A phenylalanine on a loop, flanked by a proline and two acidic residues, marks the site addressed here on the MmcQ/YjbR family DNA-binding protein of a Saprospirales bacterium. All structures and binding effects are computed predictions, with no experimental measurement behind them.

Target sequence: MDIVSFRDYVIEKKGVTEDLPFDESILAFRIGNKIFALTNLDAAEFSINLKGNPQDNITNREKYPEAVFPGYHMNKQHWNTVFPNKNLPAELFFQMVDQSFNLVYQSLPKKVRESLQK

Starting minibinder, 83 residues: MAEHQKLLLELRDFLKENPNNKSKLLEKAKEVYERVSKLPDSEAVAAVKSNLEILLEFLSDEDVEAYYGKRNINYMVKKYVEQ

Here is the predicted structure of the unmutated complex.
Amino acid sequence: MDIVSFRDYVIEKKGVTEDLPFDESILAFRIGNKIFALTNLDAAEFSINLKGNPQDNITNREKYPEAVFPGYHMNKQHWNTVFPNKNLPAELFFQMVDQSFNLVYQSLPKKVRESLQK
Amino acid sequence: MAEHQKLLLELRDFLKENPNNKSKLLEKAKEVYERVSKLPDSEAVAAVKSNLEILLEFLSDEDVEAYYGKRNINYMVKKYVEQ
């Protein structure tokens, strides 16, 4: 898993955009202008910040402590920093990506969600 | 030195004095944003204004720690004040 493969997976989701909000290093992925994934392009190893349910976050950090960490520079209850190449099952990684997208999507105002379906 | 550059340096100096206080940084960033918004239009002023809007987004987000706001302030100074 790398940034190119991650980008290819998420950009096909309807309404997803990407941007560099400050510098050339931090890449953000958004749905309805809200961030659901963040990564540092200059990091030696690919990692991605993803939102998750607090109980799933606890379980995943306990089961995969080399791959799933409390979110760096994010709310530690709701966000993980995920290293998908550190013995994390690929299926679980894509489930975590989809959960982050869905949690942020469902947090959008109804009017915004409806505009994204056009 | 142009006024938008002086304002960015005020924001950086405030960051140095308040490195971990996200709410104070947000308040100062709003003040700086308003002052930049009153400057005569130019390409440089518009670019700084747009970047300050991103700074306000990250400083106001409950899920985001102050780190990204601090990173953005340092980036703006490097890009628009320092060559």

In the starting model, binder helices 3 and 4 meet around target Phe22, while the loop joining them runs along target His73 to Lys76. Each step mutates the running best, initially this starting design, and only improvements are carried forward.

In step 1, F58H/V64N/E65D seems to diminish predicted affinity greatly. Binder Phe58 lies against target Pro21, Phe22 and Ile35, whereas histidine reaches only Phe22. In the binder loop, Asn64 only grazes target Met74, and Asp65 loses the backbone hydrogen bond to target His73 and the salt bridge to Lys76. Nonpolar and polar losses probably both contribute.

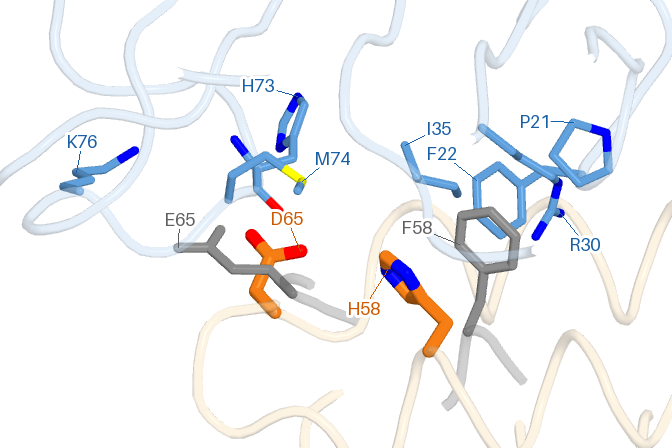
E65D and F58H beside target Pro21, Phe22, Ile35, His73 and Lys76, with old side chains gray, new ones orange and target residues blue. Throughout, dashed lines are the polar contacts of just the one model drawn; the text goes by what most predictions agree on, which may be fewer bonds.

Step 2 changes the binder by D63G, and impaired binding is predicted. In the binder loop, Asp63 forms a salt bridge with target Lys51, hydrogen-bonds to Trp79 and rests against Asn75 and Trp79. Glycine keeps only the backbone bond to target Asn75, suggesting that the carboxylate side chain itself helps anchor the loop.

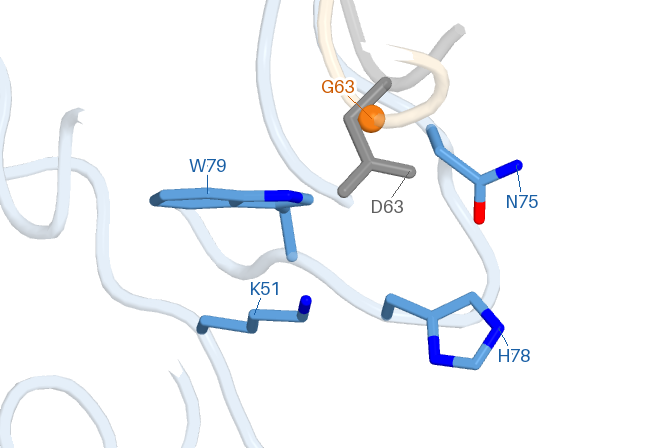
D63G with target Lys51, Asn75, His78 and Trp79.

If N20D/E65D/N72H, step 3, is tested, it is expected to fall behind the running best. Binder position 20 is off the interface, and His72 touches target Phe22 as asparagine does. Binder Asp65 keeps its backbone bond to target His73 but loses Met74 and Lys76, plausibly because it is one methylene shorter than glutamate.

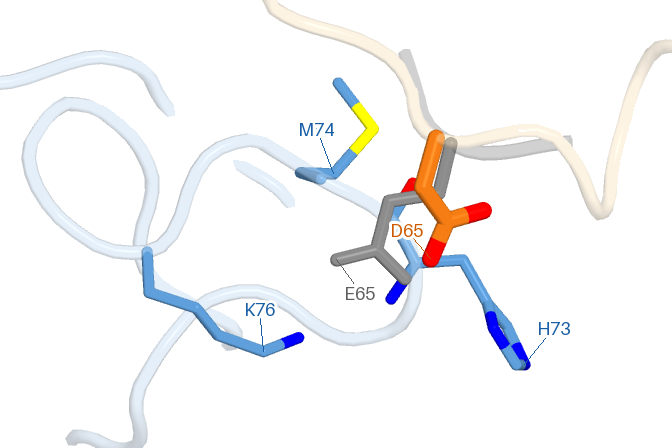
E65D with target His73, Met74 and Lys76.

In step 4, E34A appears to enhance predicted affinity and enters the running best. This position in binder helix 2 has no stable contact with the target before or after, so the contacts do not explain the gain.

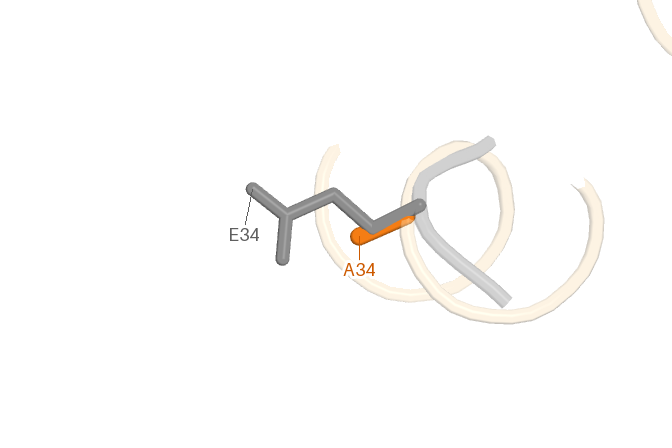
E34A, with no target residue near enough to draw.

Step 5 introduces R71K, and severe impairment of binding is predicted. Arg71, in binder helix 4, lies on target Phe22 and Ile26 and pairs with Asp23. Lysine holds none of these, the binder shifts, and its Glu57 loses the salt bridge to target Arg30. Positive charge alone seems insufficient, perhaps because the flat guanidinium group can both pack and pair.

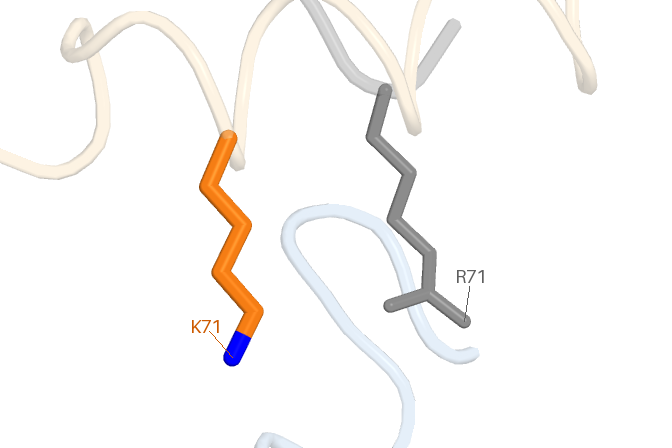
R71K, with the old binder overlaid on the new pose and no target residue near enough to draw.

D63Q/Y67A, step 6, is expected to come out far behind the running best. It removes the binder charge facing target Lys51 and the helix 4 ring resting on target His73. The mutant cannot be placed reliably, so its contacts are unknown and neither mutation can be singled out.

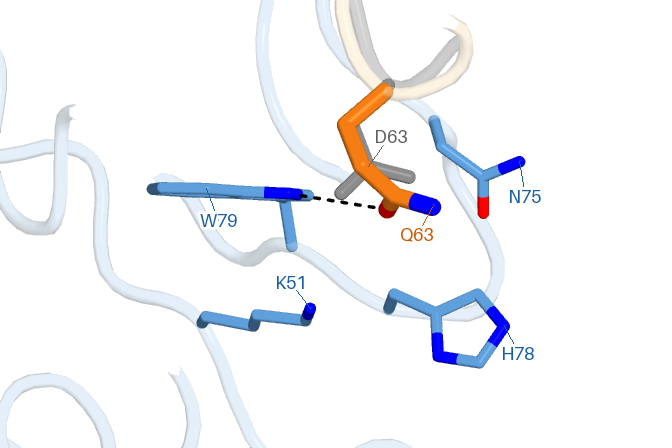
D63Q with target Lys51, Asn75, His78 and Trp79.

In step 7, F58N/D63E/E65D seems to weaken modelled binding sharply. Binder Glu63 preserves the bonds to target Lys51, Asn75 and Trp79 and adds one to His78. The likelier costs are at binder Asn58, which gives up target Pro21 and Ile35, and binder Asp65, which again loses target Met74 and Lys76.

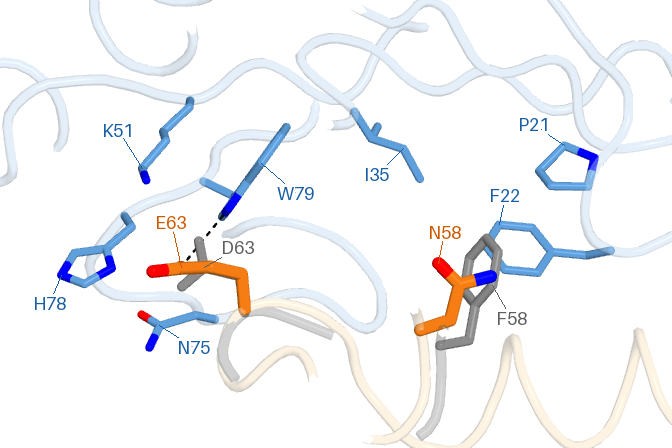
D63E and F58N with target Pro21, Phe22, Ile35, Lys51, His78 and Trp79.

Step 8 alters the binder by I54A/F58A/V64A, and weaker binding is predicted. Binder Ala54 and Ala64 only brush target Pro21 and Met74, respectively, and binder Ala58 retains just target Phe22. Binder Tyr68 gains hydrogen bonds to target Asn49 and the Tyr72 backbone, but these apparently do not repay the lost hydrophobic packing.

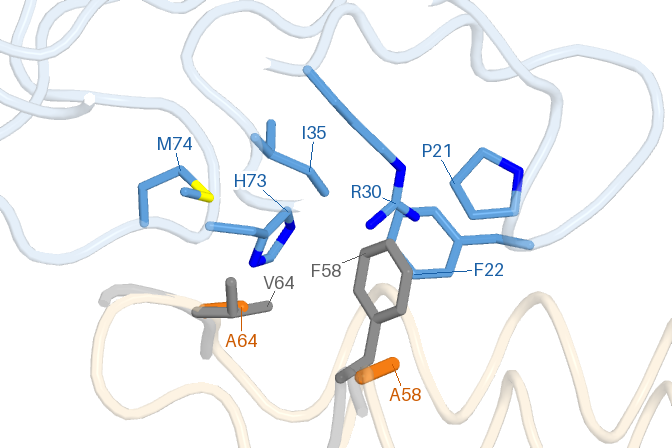
F58A and V64A with target Pro21, Phe22, Ile35, His73 and Met74.

If tested, E57L/E62R/E65R, step 9, is expected to trail the running best by a wide margin. Binder Glu57 and Glu65 pair with target Arg30 and Lys76, while binder Glu62 skims target Asn75. No dependable arrangement emerges for the mutant. Removing acids and adding arginines near basic target residues plausibly turns attraction into repulsion.

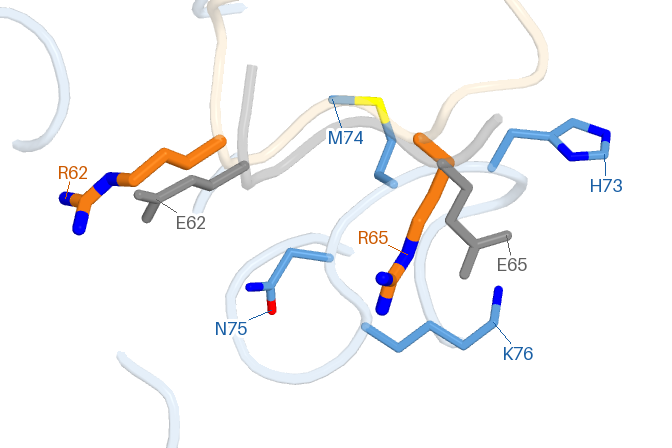
E65R and E62R with target His73, Met74, Asn75 and Lys76.

In step 10, I54A/N72P appears to reduce predicted affinity greatly. Binder Ile54 and Asn72 contact target Pro21 and Phe22, respectively, but the mutant complex is too uncertain to read. Proline lacks a backbone amide hydrogen and may distort helix 4, compounding the trimmed side chain in helix 3.

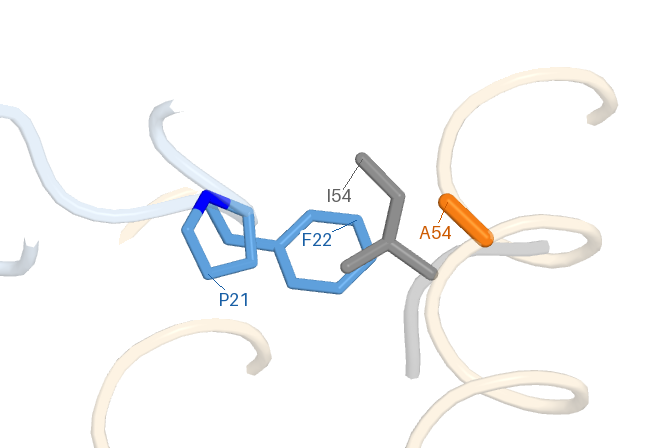
I54A with target Pro21 and Phe22.

Step 11 makes the single mutation N72T, and a large loss of binding is predicted. Threonine sits against target Phe22 just as asparagine does, so the contacts leave this unexplained. A β-branched side chain may fit poorly among the present neighbours.

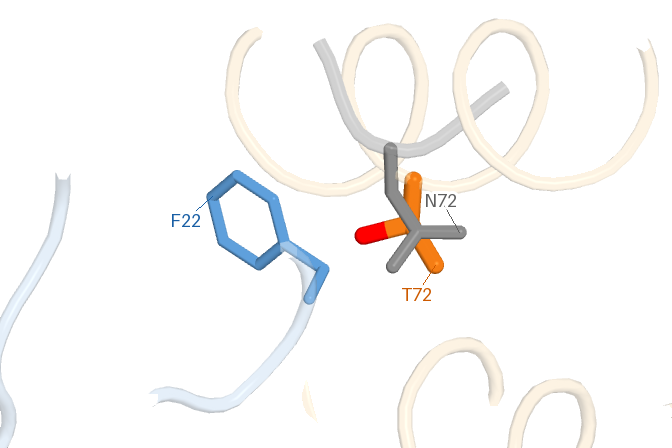
N72T with target Phe22.

I54G/F58A/V64L, step 12, is expected to come out far ahead of the running best and replaces it. Binder Gly54 scarcely meets the target and Ala58 keeps only target Phe22, but binder Leu64 now spans target Phe22 and Met74. Binder Asn72 gains a hydrogen bond to the target Phe22 backbone, and binder Tyr68 one to target Asn49. Step 8 differs only in having alanines at 54 and 64, so glycine, leucine or both make the difference. A flatter helix 3 may let the target loop settle while leucine supplies packing from another side.

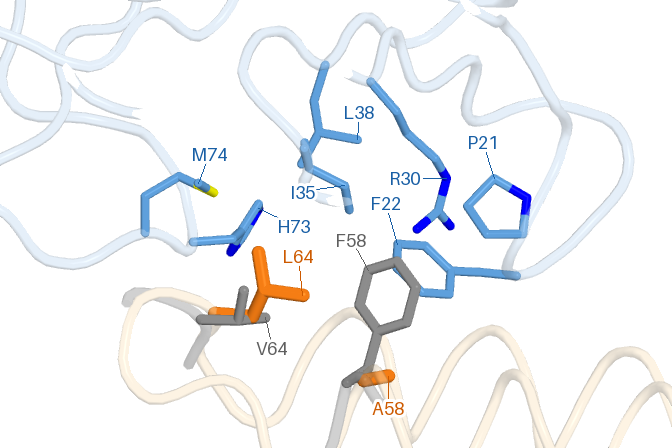
V64L and F58A with target Pro21, Phe22, Ile35, Leu38 and Met74.

In step 13, S50K/N51F/Y75F seems to enhance predicted affinity and is kept. In binder helix 3, Asn51 has no lasting partner, whereas Phe51 covers target Pro21, Phe22 and Asp23. Binder Lys50 just reaches target Leu20. Binder Phe75 stays against target Asp23 and Glu24 without tyrosine's hydrogen bond to the latter, which gains a salt bridge from binder Lys79. The added aromatic packing is a likely contributor, though it is not isolated.

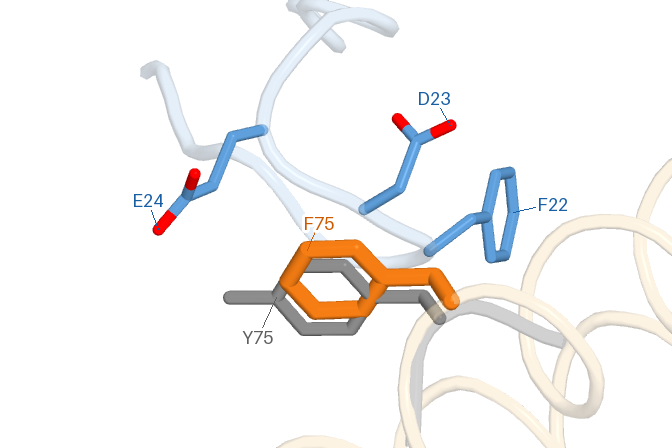
Y75F with target Phe22, Asp23 and Glu24.

Step 14 changes the binder by E27V/N72T. Stronger binding is predicted, and both mutations are retained. Binder position 27, in helix 2, is off the interface, and Thr72 keeps asparagine's packing and hydrogen bond at target Phe22. Binder Lys50 gains a hydrogen bond to the target Leu20 backbone. The contrast with step 11 may mean that the remodelled surroundings accommodate threonine, or that Val27 supplies the benefit.

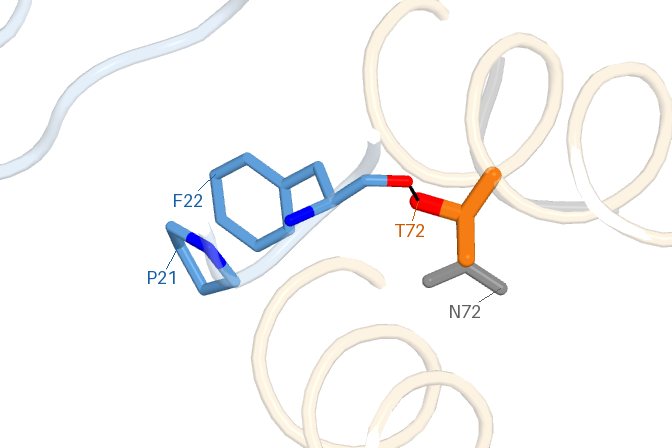
N72T with target Pro21 and Phe22.

If L55F/E65S/F75M, step 15, is tested, it is expected to fall far behind the running best. Binder position 55 engages no target residue in either form. Ser65 forfeits the binder glutamate's hold on target His73, Met74 and Lys76, and binder Met75 loses target Glu24. Binder Phe51 also leaves the target loop, so both sides of the interface appear to suffer.

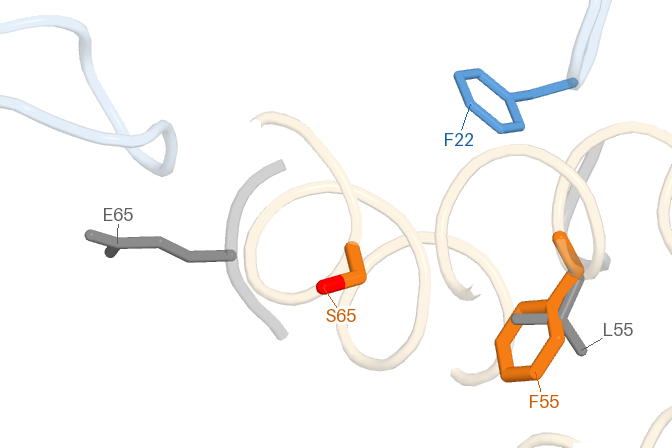
E65S and L55F with target Phe22, the old binder overlaid on the new pose.

In step 16, A58L/L64G seems to lower predicted affinity steeply. Binder Leu58 touches only target Phe22, as alanine does, while binder Gly64 loses leucine's contact with that ring. The backbone bond between binder Glu65 and target His73 also disappears. Bulk on helix 3 apparently cannot replace bulk in the loop, which glycine may also loosen.

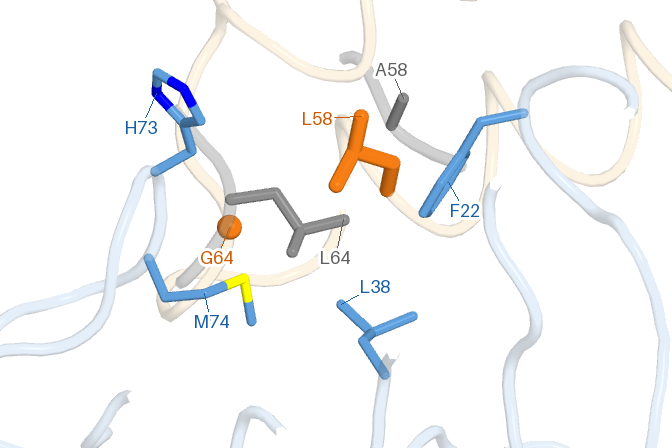
L64G and A58L with target Phe22, Leu38, His73 and Met74.

Step 17 introduces G54A/T72L/F75Y, and much weaker binding is predicted. Binder Ala54 makes only glancing contact, and binder Tyr75 still lies on target Asp23 and Glu24. Binder Leu72 has no hydroxyl to bond with the target Phe22 backbone. Binder Lys50 also releases target Leu20, and binder Phe51 loses target Pro21 and Phe22, suggesting that added bulk disturbs a close fit.

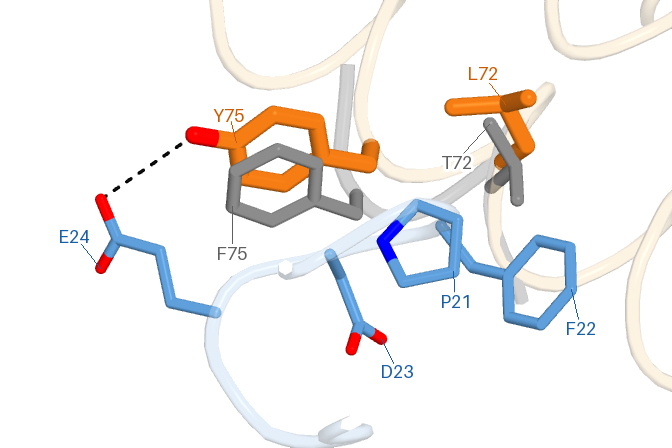
F75Y and T72L with target Pro21, Phe22, Asp23 and Glu24.

N21S/F51Y, step 18, is expected to come out about level with the running best, which stands. Binder position 21 lies in a loop off the interface. Binder Tyr51 covers target Pro21, Phe22 and Asp23 as phenylalanine does, so the extra hydroxyl seems tolerated without adding anything.

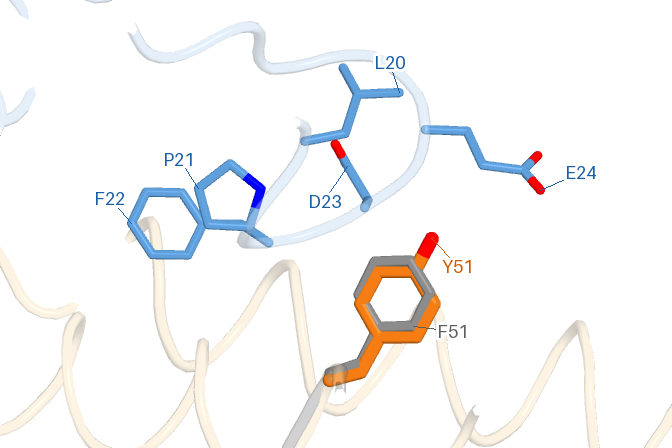
F51Y with target Leu20, Pro21, Phe22, Asp23 and Glu24.

In step 19, Y67K appears to diminish predicted affinity. Lysine at this helix 4 position still contacts target His73 and even adds a hydrogen bond to it. A broad, rigid ring may nevertheless suit the imidazole better than a flexible, charged chain.

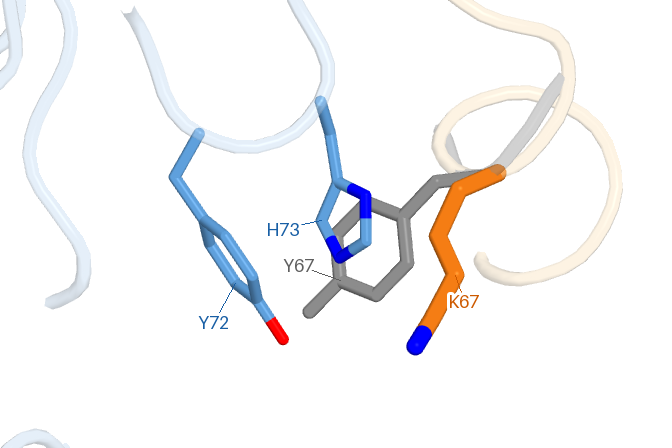
Y67K with target Tyr72 and His73.

The overall best is the design from step 14, carrying E27V/E34A/S50K/N51F/I54G/F58A/V64L/N72T/Y75F. It is predicted to bind far better than the start, and its interface is modelled with confidence.

Final sequence: MAEHQKLLLELRDFLKENPNNKSKLLVKAKEVYARVSKLPDSEAVAAVKKFLEGLLEALSDEDLEAYYGKRTINFMVKKYVEQ

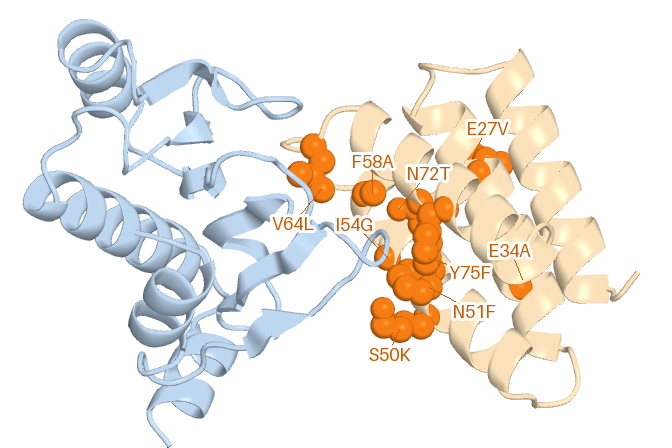
The final complex, with the target pale blue, the binder pale orange and side chains that differ from the start as orange spheres.

The predictions favor a binder that encloses target Phe22 and its loop, with an aromatic ring at binder position 51, small residues at 54 and 58 combined with leucine at 64, and Tyr68, never varied here, reaching target Ile26, Leu38 and Asn49. In that setting, asparagine or threonine at binder position 72 can bond to the target backbone. The acidic target pair Asp23 and Glu24 is met by binder Arg71, a ring at 75 and Lys79. Binder Glu57, Asp63 and Glu65 answer target Arg30, Lys51 and Lys76, while the binder loop pairs its backbone with target His73 and Asn75, and binder Tyr67 rests on that histidine.

The single mutations that the predictions disfavor include glycine at binder position 63, lysine at 67 or 71, and threonine at 72 before its surroundings are remodelled. Combined mutations argue, less directly, against shortening or reversing the acid at 65, small or polar residues at 64, and proline or leucine at 72.